Client: My target is a regulator of ribonuclease activity B domain-containing protein from Xanthomonadales.

Target sequence: MDENGEVLWRLAAHGDDLSIARDIDFSLDFDNEQAALECGVFLFRNEFKVQLQPPLEDEPGSPWSVQVIAYMVPNHAEITHLEGYLKQVAGHFGGDCTGWGCLQQTGGVPAA

Starting nanobody: DVQLVESGGGSVQAGGSLRLSCAASGKTDSIYLMGWFRQAPGKEREGVAAGNTDSGSTYYADSVKGRFTVSLDNAENTVYLQMNSLKPEDTALYYCAADEAFPTGYTYGKKFDYWGQGTQVTVSS

Structure prediction before any mutation:
Amino acid sequence: MDENGEVLWRLAAHGDDLSIARDIDFSLDFDNEQAALECGVFLFRNEFKVQLQPPLEDEPGSPWSVQVIAYMVPNHAEITHLEGYLKQVAGHFGGDCTGWGCLQQTGGVPAA
Amino acid sequence: DVQLVESGGGSVQAGGSLRLSCAASGKTDSIYLMGWFRQAPGKEREGVAAGNTDSGSTYYADSVKGRFTVSLDNAENTVYLQMNSLKPEDTALYYCAADEAFPTGYTYGKKFDYWGQGTQVTVSS
């Protein structure tokens, strides 16, 4: 079980129904605004849903970020494949894909 | 500031049983899920079983369903793993893990919040 497998196991253990499609948010982090913008424009032109996020005011040293939002059933193969692609793209622009997240889907019984 | 201490590991012949215990101390009010992971030599760590401290719901890896039972004692902040019908492939270092709830229902690709040091289980054929 790799890192993505452990995250999916954690979701399921908290009561998530992994068969439910949801937005998966991938974070691509960059040292500067221009790199993030260029990467975001590239991904937007290649039909991805993207959001540019400036460094968080409350966290000094936080990066410029491109959030890539993919609506999908969160299975291991598809997440890992898209993550791999996004790592390559971010690397081209001098950044990295640092992780992904989503809202829990519990089928009407919230985990929290 | 949650500490987890495992016990109950040991050696047993195939077909045997063991019961692992994990006691939590510290700021245990925040714990929402307690469970067990294991790591065999040369393999990646894998989830085994977990229990929800609020609902009592349980979750198991397919490889242990029907053989392992996780249970919780919320009054003692303790999780147990009853392991029956043990096989040599169950040989591993078993870790207790605990996790807080997701405050907004959102989680970002993270491991469990708290981990024990592990207890060795060895199953001989």

How does the nanobody sit on it?

Consultant: The structures and binding effects I describe may be plausible, but all are computed rather than measured. The nanobody covers a target helix and a neighboring strand. On the helix, binder F37, A50, Y59 and F112 surround target W9, binder D99 and D113 form salt bridges with target R10, and binder Y32, L33, D99 and F102 meet target H14. In CDR3, binder G105, T107 and G109 make backbone hydrogen bonds with target Q104, C102 and W100, while binder Y106 and Y108 lie against the strand.

Client: If the starting design, our parent, acquires E100G/G109P, which way does binding move?

Consultant: Downward, most likely, so the parent stays. Binder position 100 only grazes target H14 either way. P109 rests against target G99 and W100 but loses glycine's backbone hydrogen bond to W100, and binder Y108 loses contact with target S27 and G99. Proline has no amide hydrogen to donate, which makes it the likelier culprit, though the edits are not separated.

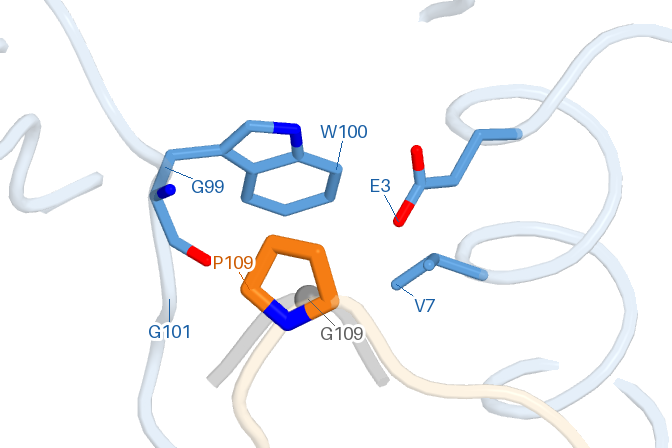
G109P near target G99, W100 and G101, with the old side chain gray, the new one orange and target residues blue. Each close-up shows one of several predicted models, with close polar atoms joined by dashes; some don't hold up in repeat predictions, and the text doesn't count them.

Client: What is the expected outcome of Y106L?

Consultant: Probably much diminished binding. Binder Y106 hydrogen-bonds to target D25 and lies across G101, C102 and L103. The mutant cannot be placed reliably, so I can only infer that leucine misses the hydroxyl, the flat ring or both.

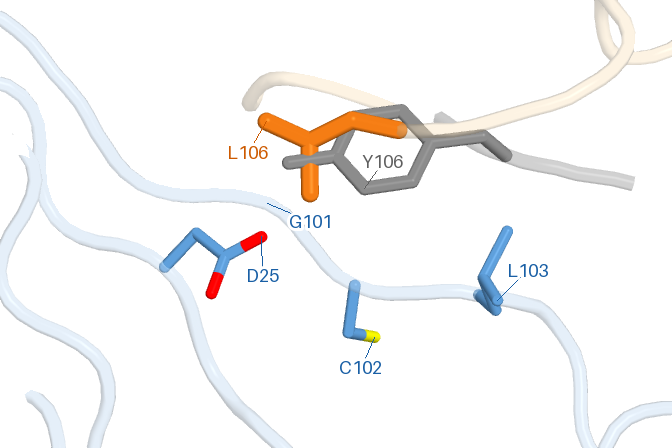
Y106L beside target D25, G101, C102 and L103.

Client: Assume F102M is introduced. Is binding predicted to drop?

Consultant: Yes, it is predicted to drop. Binder F102 sits against target R10, H14 and Q104, and with methionine no dependable bound arrangement emerges. A rigid aromatic ring may suit the flat faces of arginine and histidine better than a flexible chain does.

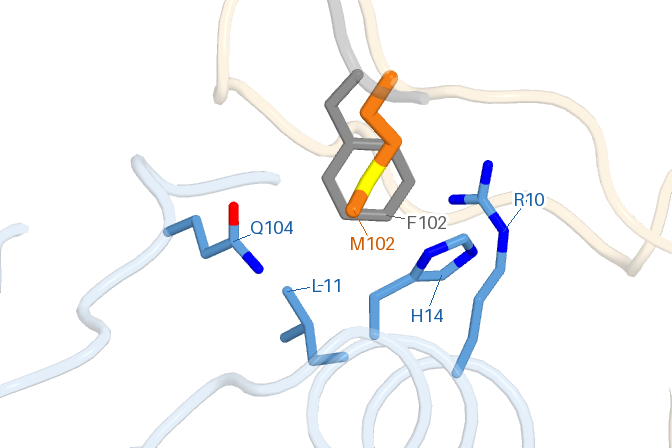
F102M among target R10, L11, H14 and Q104.

Client: Should I expect F102I/Y106D to boost binding?

Consultant: No, expect a steep decline. The binder gives up both the ring against target R10 and H14 and the ring along the strand. Aspartate could also be repelled by target D25, tyrosine's former partner, but the mutant's geometry is too uncertain to confirm that.

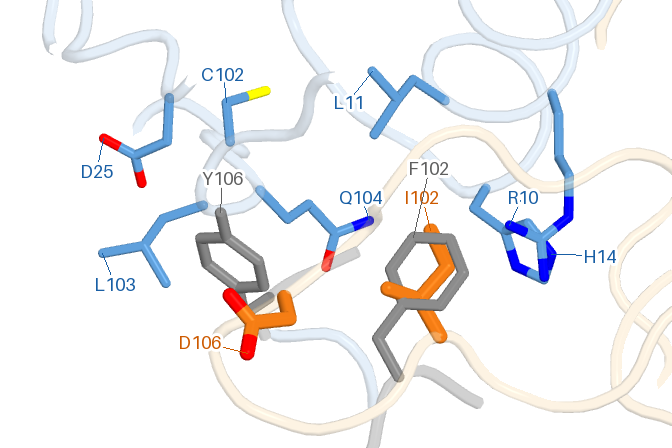
F102I/Y106D with target R10, H14, D25, L103 and Q104.

Client: If I drop F102V/G105W from the panel, do I miss a better binder?

Consultant: No, drop it; predicted binding falls sharply, and its position on the target is unclear. Valine probably cannot span target R10, H14 and Q104 as phenylalanine does, and tryptophan may distort the loop where binder G105 bonds to the backbone of target Q104. Either edit could contribute.

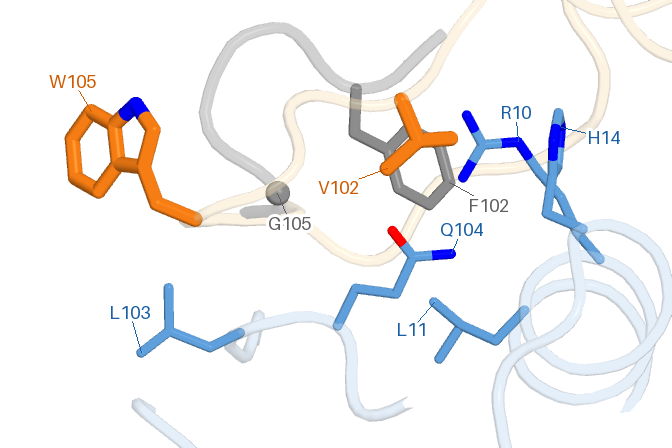
F102V/G105W near target R10, H14, L103 and Q104.

Client: Does the A101V mutant hold onto the target as well as the parent?

Consultant: No, it is predicted to hold less well. Binder A101 only brushes target H14, and the mutant has no trustworthy placement, so the contacts do not explain the loss. A branched side chain might disturb the shape of CDR3.

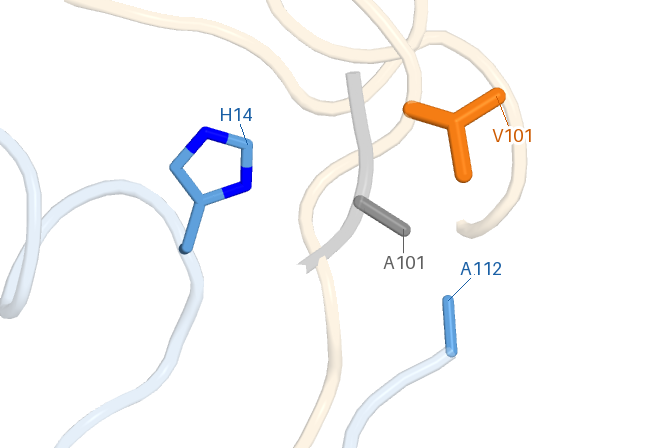
A101V with target H14 and A112.

Client: Suppose the parent acquires F102Y. Where does binding go?

Consultant: Downward, most likely. Tyrosine keeps the packing on target R10 and adds a hydrogen bond to it, but no longer rests on H14 or Q104. Among other shifts, binder Y32 also loses target H14. I infer that accommodating the hydroxyl costs more in packing than the new bond returns.

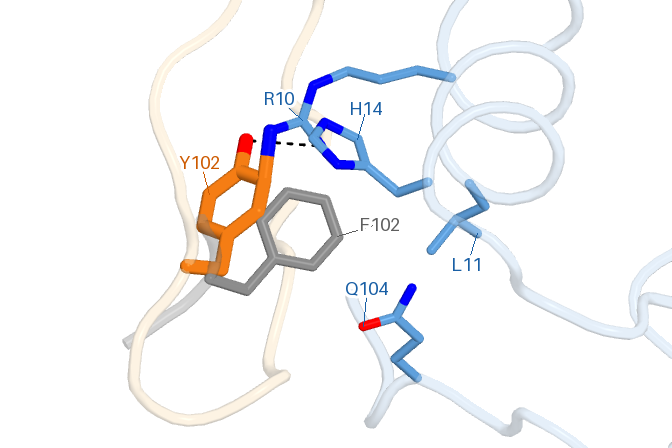
F102Y among target R10, L11, H14 and Q104.

Client: What outcome is expected for L33V?

Consultant: Probably improved binding, and this mutant becomes the parent. In CDR1, valine contacts target A13 and H14 just as leucine does. Elsewhere, binder R45 gains a backbone hydrogen bond with target M1, some packing on target M1 and D2 is lost, and binder A61 replaces A50 against target W9. The shorter side chain may let the helix settle more comfortably.

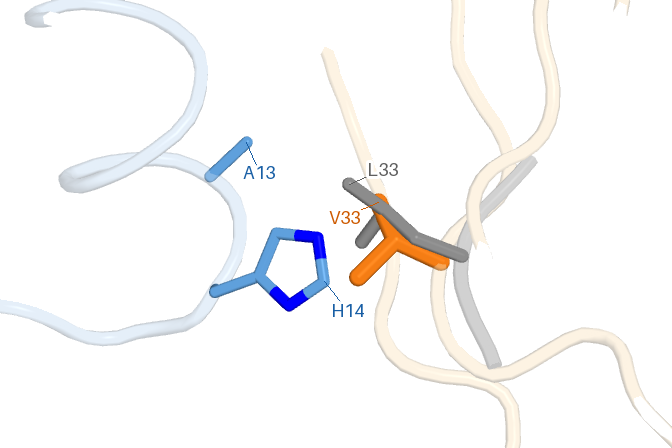
L33V beside target A13 and H14.

Client: With K111P introduced, is binding predicted to drop?

Consultant: No, it is predicted to stay level, and the parent keeps lysine. Either residue at this CDR3 position only skims target E6 and R10, which suggests that the lysine contributes little and the loop tolerates proline here.

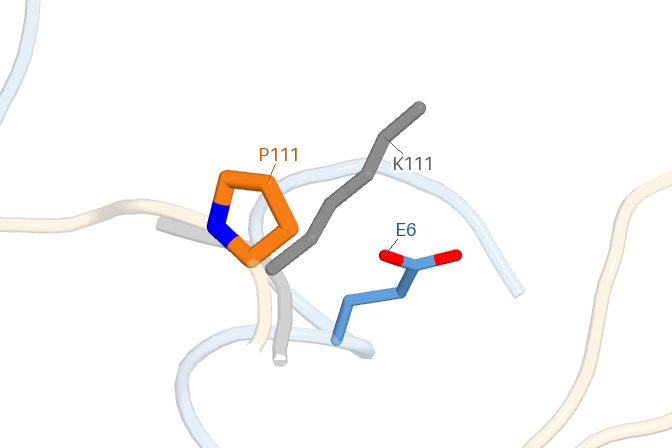
K111P near target E6.

Client: Should I expect a boost from T58M/Y59W?

Consultant: No, expect a decline. In CDR2, position 58 has no stable contact with the target before or after. Binder Y59 covers target W9, A12 and A13, whereas tryptophan keeps only A12. The larger ring may fit poorly beside target W9, though I cannot exclude an effect of T58M.

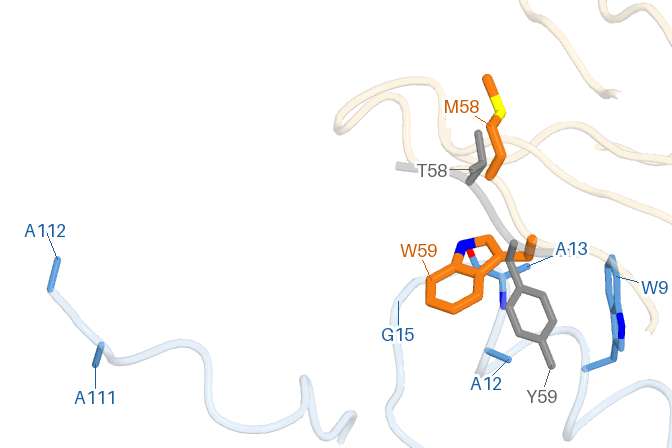
T58M/Y59W with target W9, A12 and A13.

Client: I'm tempted to skip T104N. Would I miss a better binder?

Consultant: Yes, keep it; it is predicted to bind better, and it joins L33V in the parent. The contacts do not say why, since both residues make only glancing contact with target L103. Asparagine often suits turns, so it might favor the bound shape of CDR3.

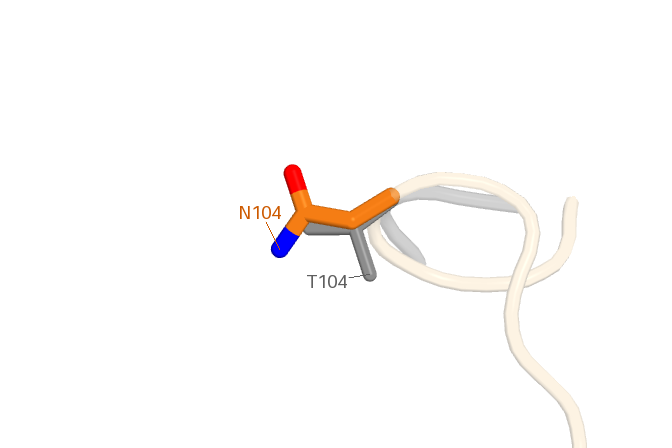
T104N, with no target residue close enough to be drawn.

Client: Does the G105L mutant hold on as well as that parent?

Consultant: No, its modelled hold is weaker. The backbone hydrogen bond to target Q104 survives, so no lost contact accounts for this. Leucine adds no packing, and the loop may need backbone angles that come more easily to glycine.

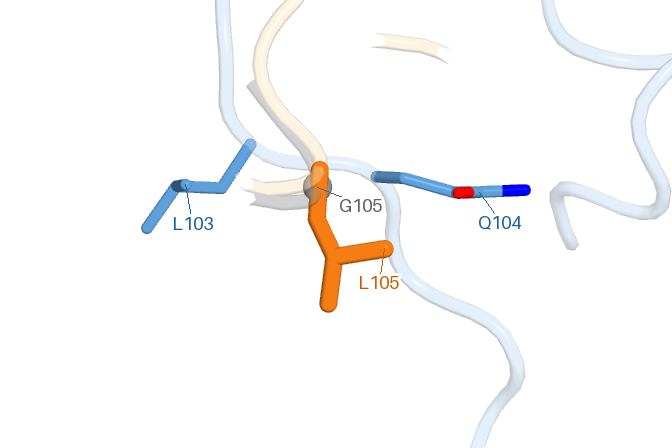
G105L beside target L103 and Q104.

Client: If the parent takes on Y59R, which way does binding move?

Consultant: Probably nowhere, so tyrosine stays. Arginine lets go of target A13 but still lies against W9 and A12. Its long side chain seems able to stand in for the ring, and it keeps the target W9 contact that tryptophan loses.

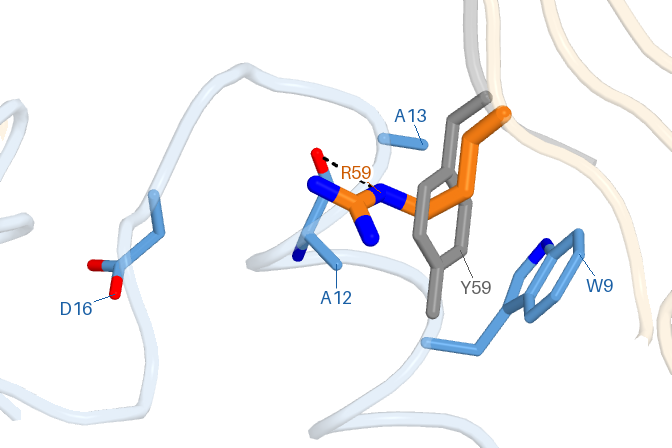
Y59R near target W9, A12, A13 and D16.

Client: What is the expected result of D99A/G105F?

Consultant: Probably far weaker binding, with no well-defined complex. Alanine cannot make binder D99's salt bridge to target R10 or its hydrogen bond to H14, and phenylalanine replaces the glycine that pairs with target Q104. Both plausibly hurt, but I cannot divide the blame.

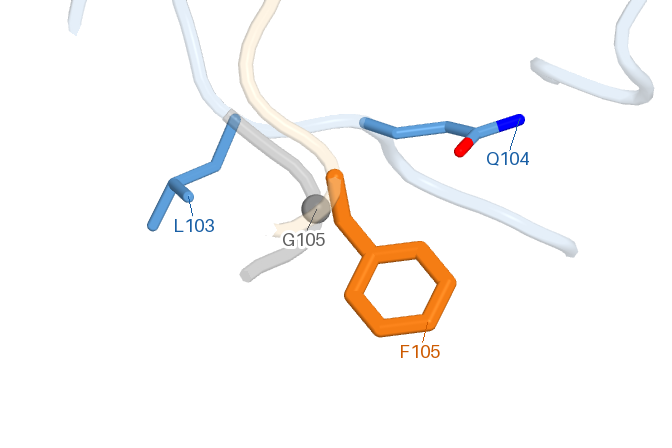
G105F beside target L103 and Q104.

Client: Assume Y108R goes in. Is a drop predicted?

Consultant: No, binding is predicted to stay level, so the edit is not carried forward. Binder Y108 rests on target S27, G99 and W100. Arginine keeps the W100 packing, hydrogen-bonds to S27 and the G99 backbone, and forms a salt bridge with target D25. The cost of stripping water from these polar groups may cancel the gain.

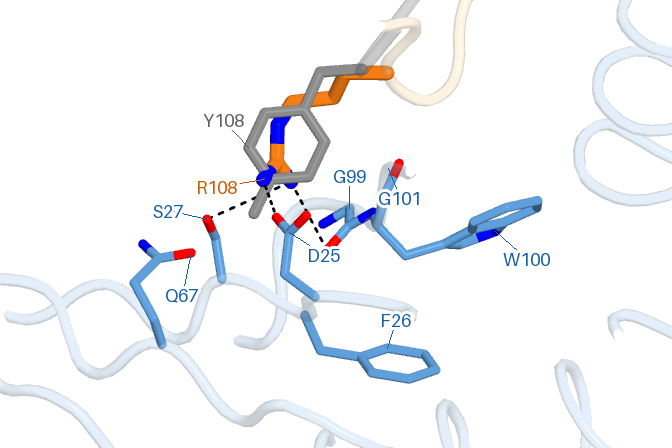
Y108R with target D25, S27, G99 and W100.

Client: Should Y108F boost binding?

Consultant: No, expect no change, and the parent stands. Phenylalanine keeps the contacts with target S27, G99 and W100 and adds G101. The tyrosine hydroxyl appears dispensable at this position.

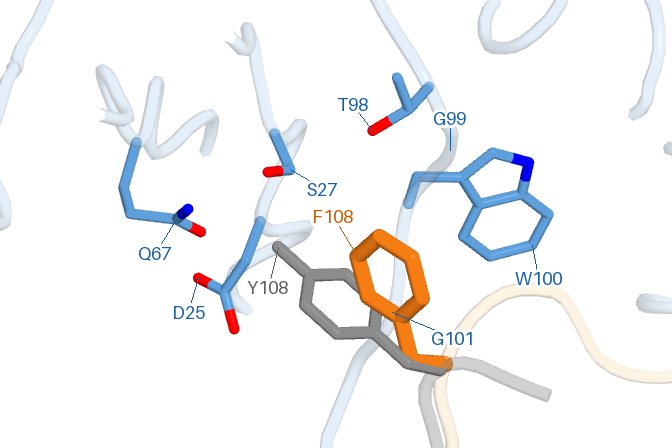
Y108F with target S27, G99, W100 and G101.

Client: Would leaving out N52R/T107A mean missing a better binder?

Consultant: Yes, keep it; predicted binding improves, and both edits enter the parent. In CDR2, N52 hardly reaches target H14, while arginine packs against it. In CDR3, alanine gives up threonine's hydrogen bond to target R10 but retains the L11 contact and the backbone pairing with C102. Binder D99 also gains packing on target R10. Fuller coverage of the helix may explain the gain, but neither edit is seen alone.

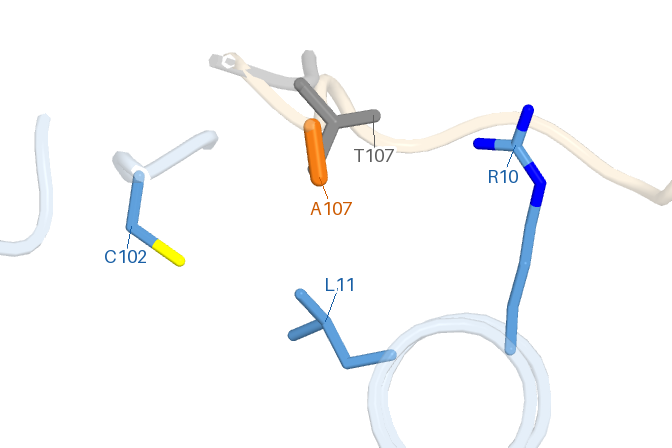
T107A near target R10, L11 and C102.

Client: Does G105K/Y108A still hold the target as well?

Consultant: No, it is predicted to hold far less well. K105 keeps the backbone bond to target Q104, but A108 loses tyrosine's packing on target G99 and W100, leaving only faint contacts. Uncovering the strand probably compounds the cost of replacing glycine, although the two effects are not separated.

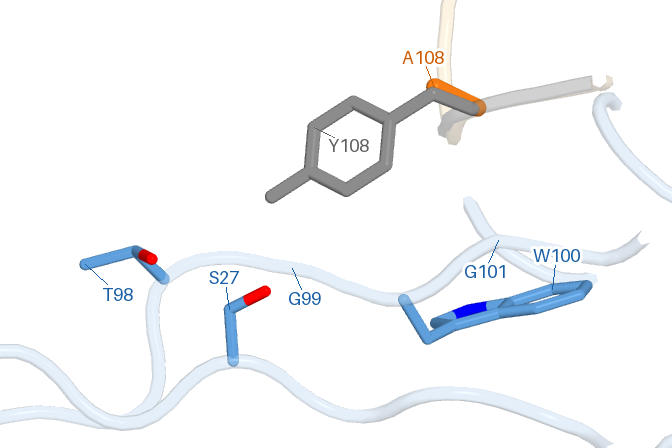
Y108A with target S27, G99, W100 and G101.

Client: Suppose the parent acquires Y59M. Which direction does binding take?

Consultant: Most likely it stays flat, so tyrosine remains. Methionine touches the same target residues, W9, A12 and A13, suggesting that this site needs packing but not necessarily a ring.

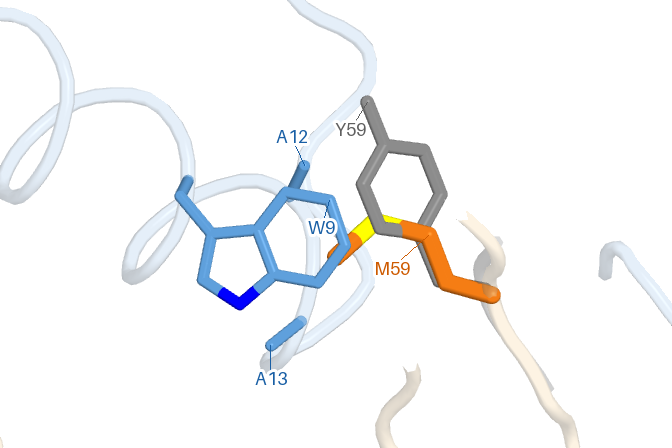
Y59M beside target W9, A12 and A13.

Client: Which design comes out best overall?

Consultant: The one carrying L33V/N52R/T104N/T107A. It is predicted to bind far better than the start, and its interface is modelled with confidence.

Its sequence: DVQLVESGGGSVQAGGSLRLSCAASGKTDSIYVMGWFRQAPGKEREGVAAGRTDSGSTYYADSVKGRFTVSLDNAENTVYLQMNSLKPEDTALYYCAADEAFPNGYAYGKKFDYWGQGTQVTVSS

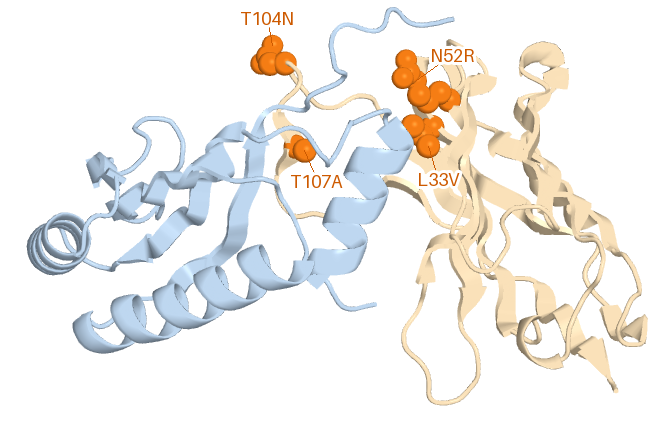
The whole final complex, with the target pale blue, the binder pale orange and side chains that differ from the start as orange spheres.

Client: So what does this target want from a binder?

Consultant: The predictions favor gripping the helix and strand together. Along the strand, they favor backbone hydrogen bonds from binder positions 105, 107 and 109, with glycine at 105 and 109 and tyrosine at 106 reaching target D25. Binder position 108 seems to need enough length to cover target W100, which tyrosine, phenylalanine and arginine all supply. Asparagine is preferred to threonine at binder position 104, for reasons the contacts leave open.

Against the helix, they favor keeping binder F102 and, on less direct evidence, D99, both facing target R10 and H14. Compact valine suits binder position 33, and R52 with A107 is favored as a pair. Binder position 59 accepts tyrosine, arginine or methionine, all of which reach target W9.

They argue against replacing binder F102, even with tyrosine, putting leucine at 106, or adding bulk at 101 or 105. Proline at 109, aspartate at 106, alanine at 99 or 108 and tryptophan at 59 also look risky, though each appears only alongside another edit. Above all, they favor preserving the packing and backbone pairing, since an extra hydrogen bond or salt bridge does not by itself raise predicted binding.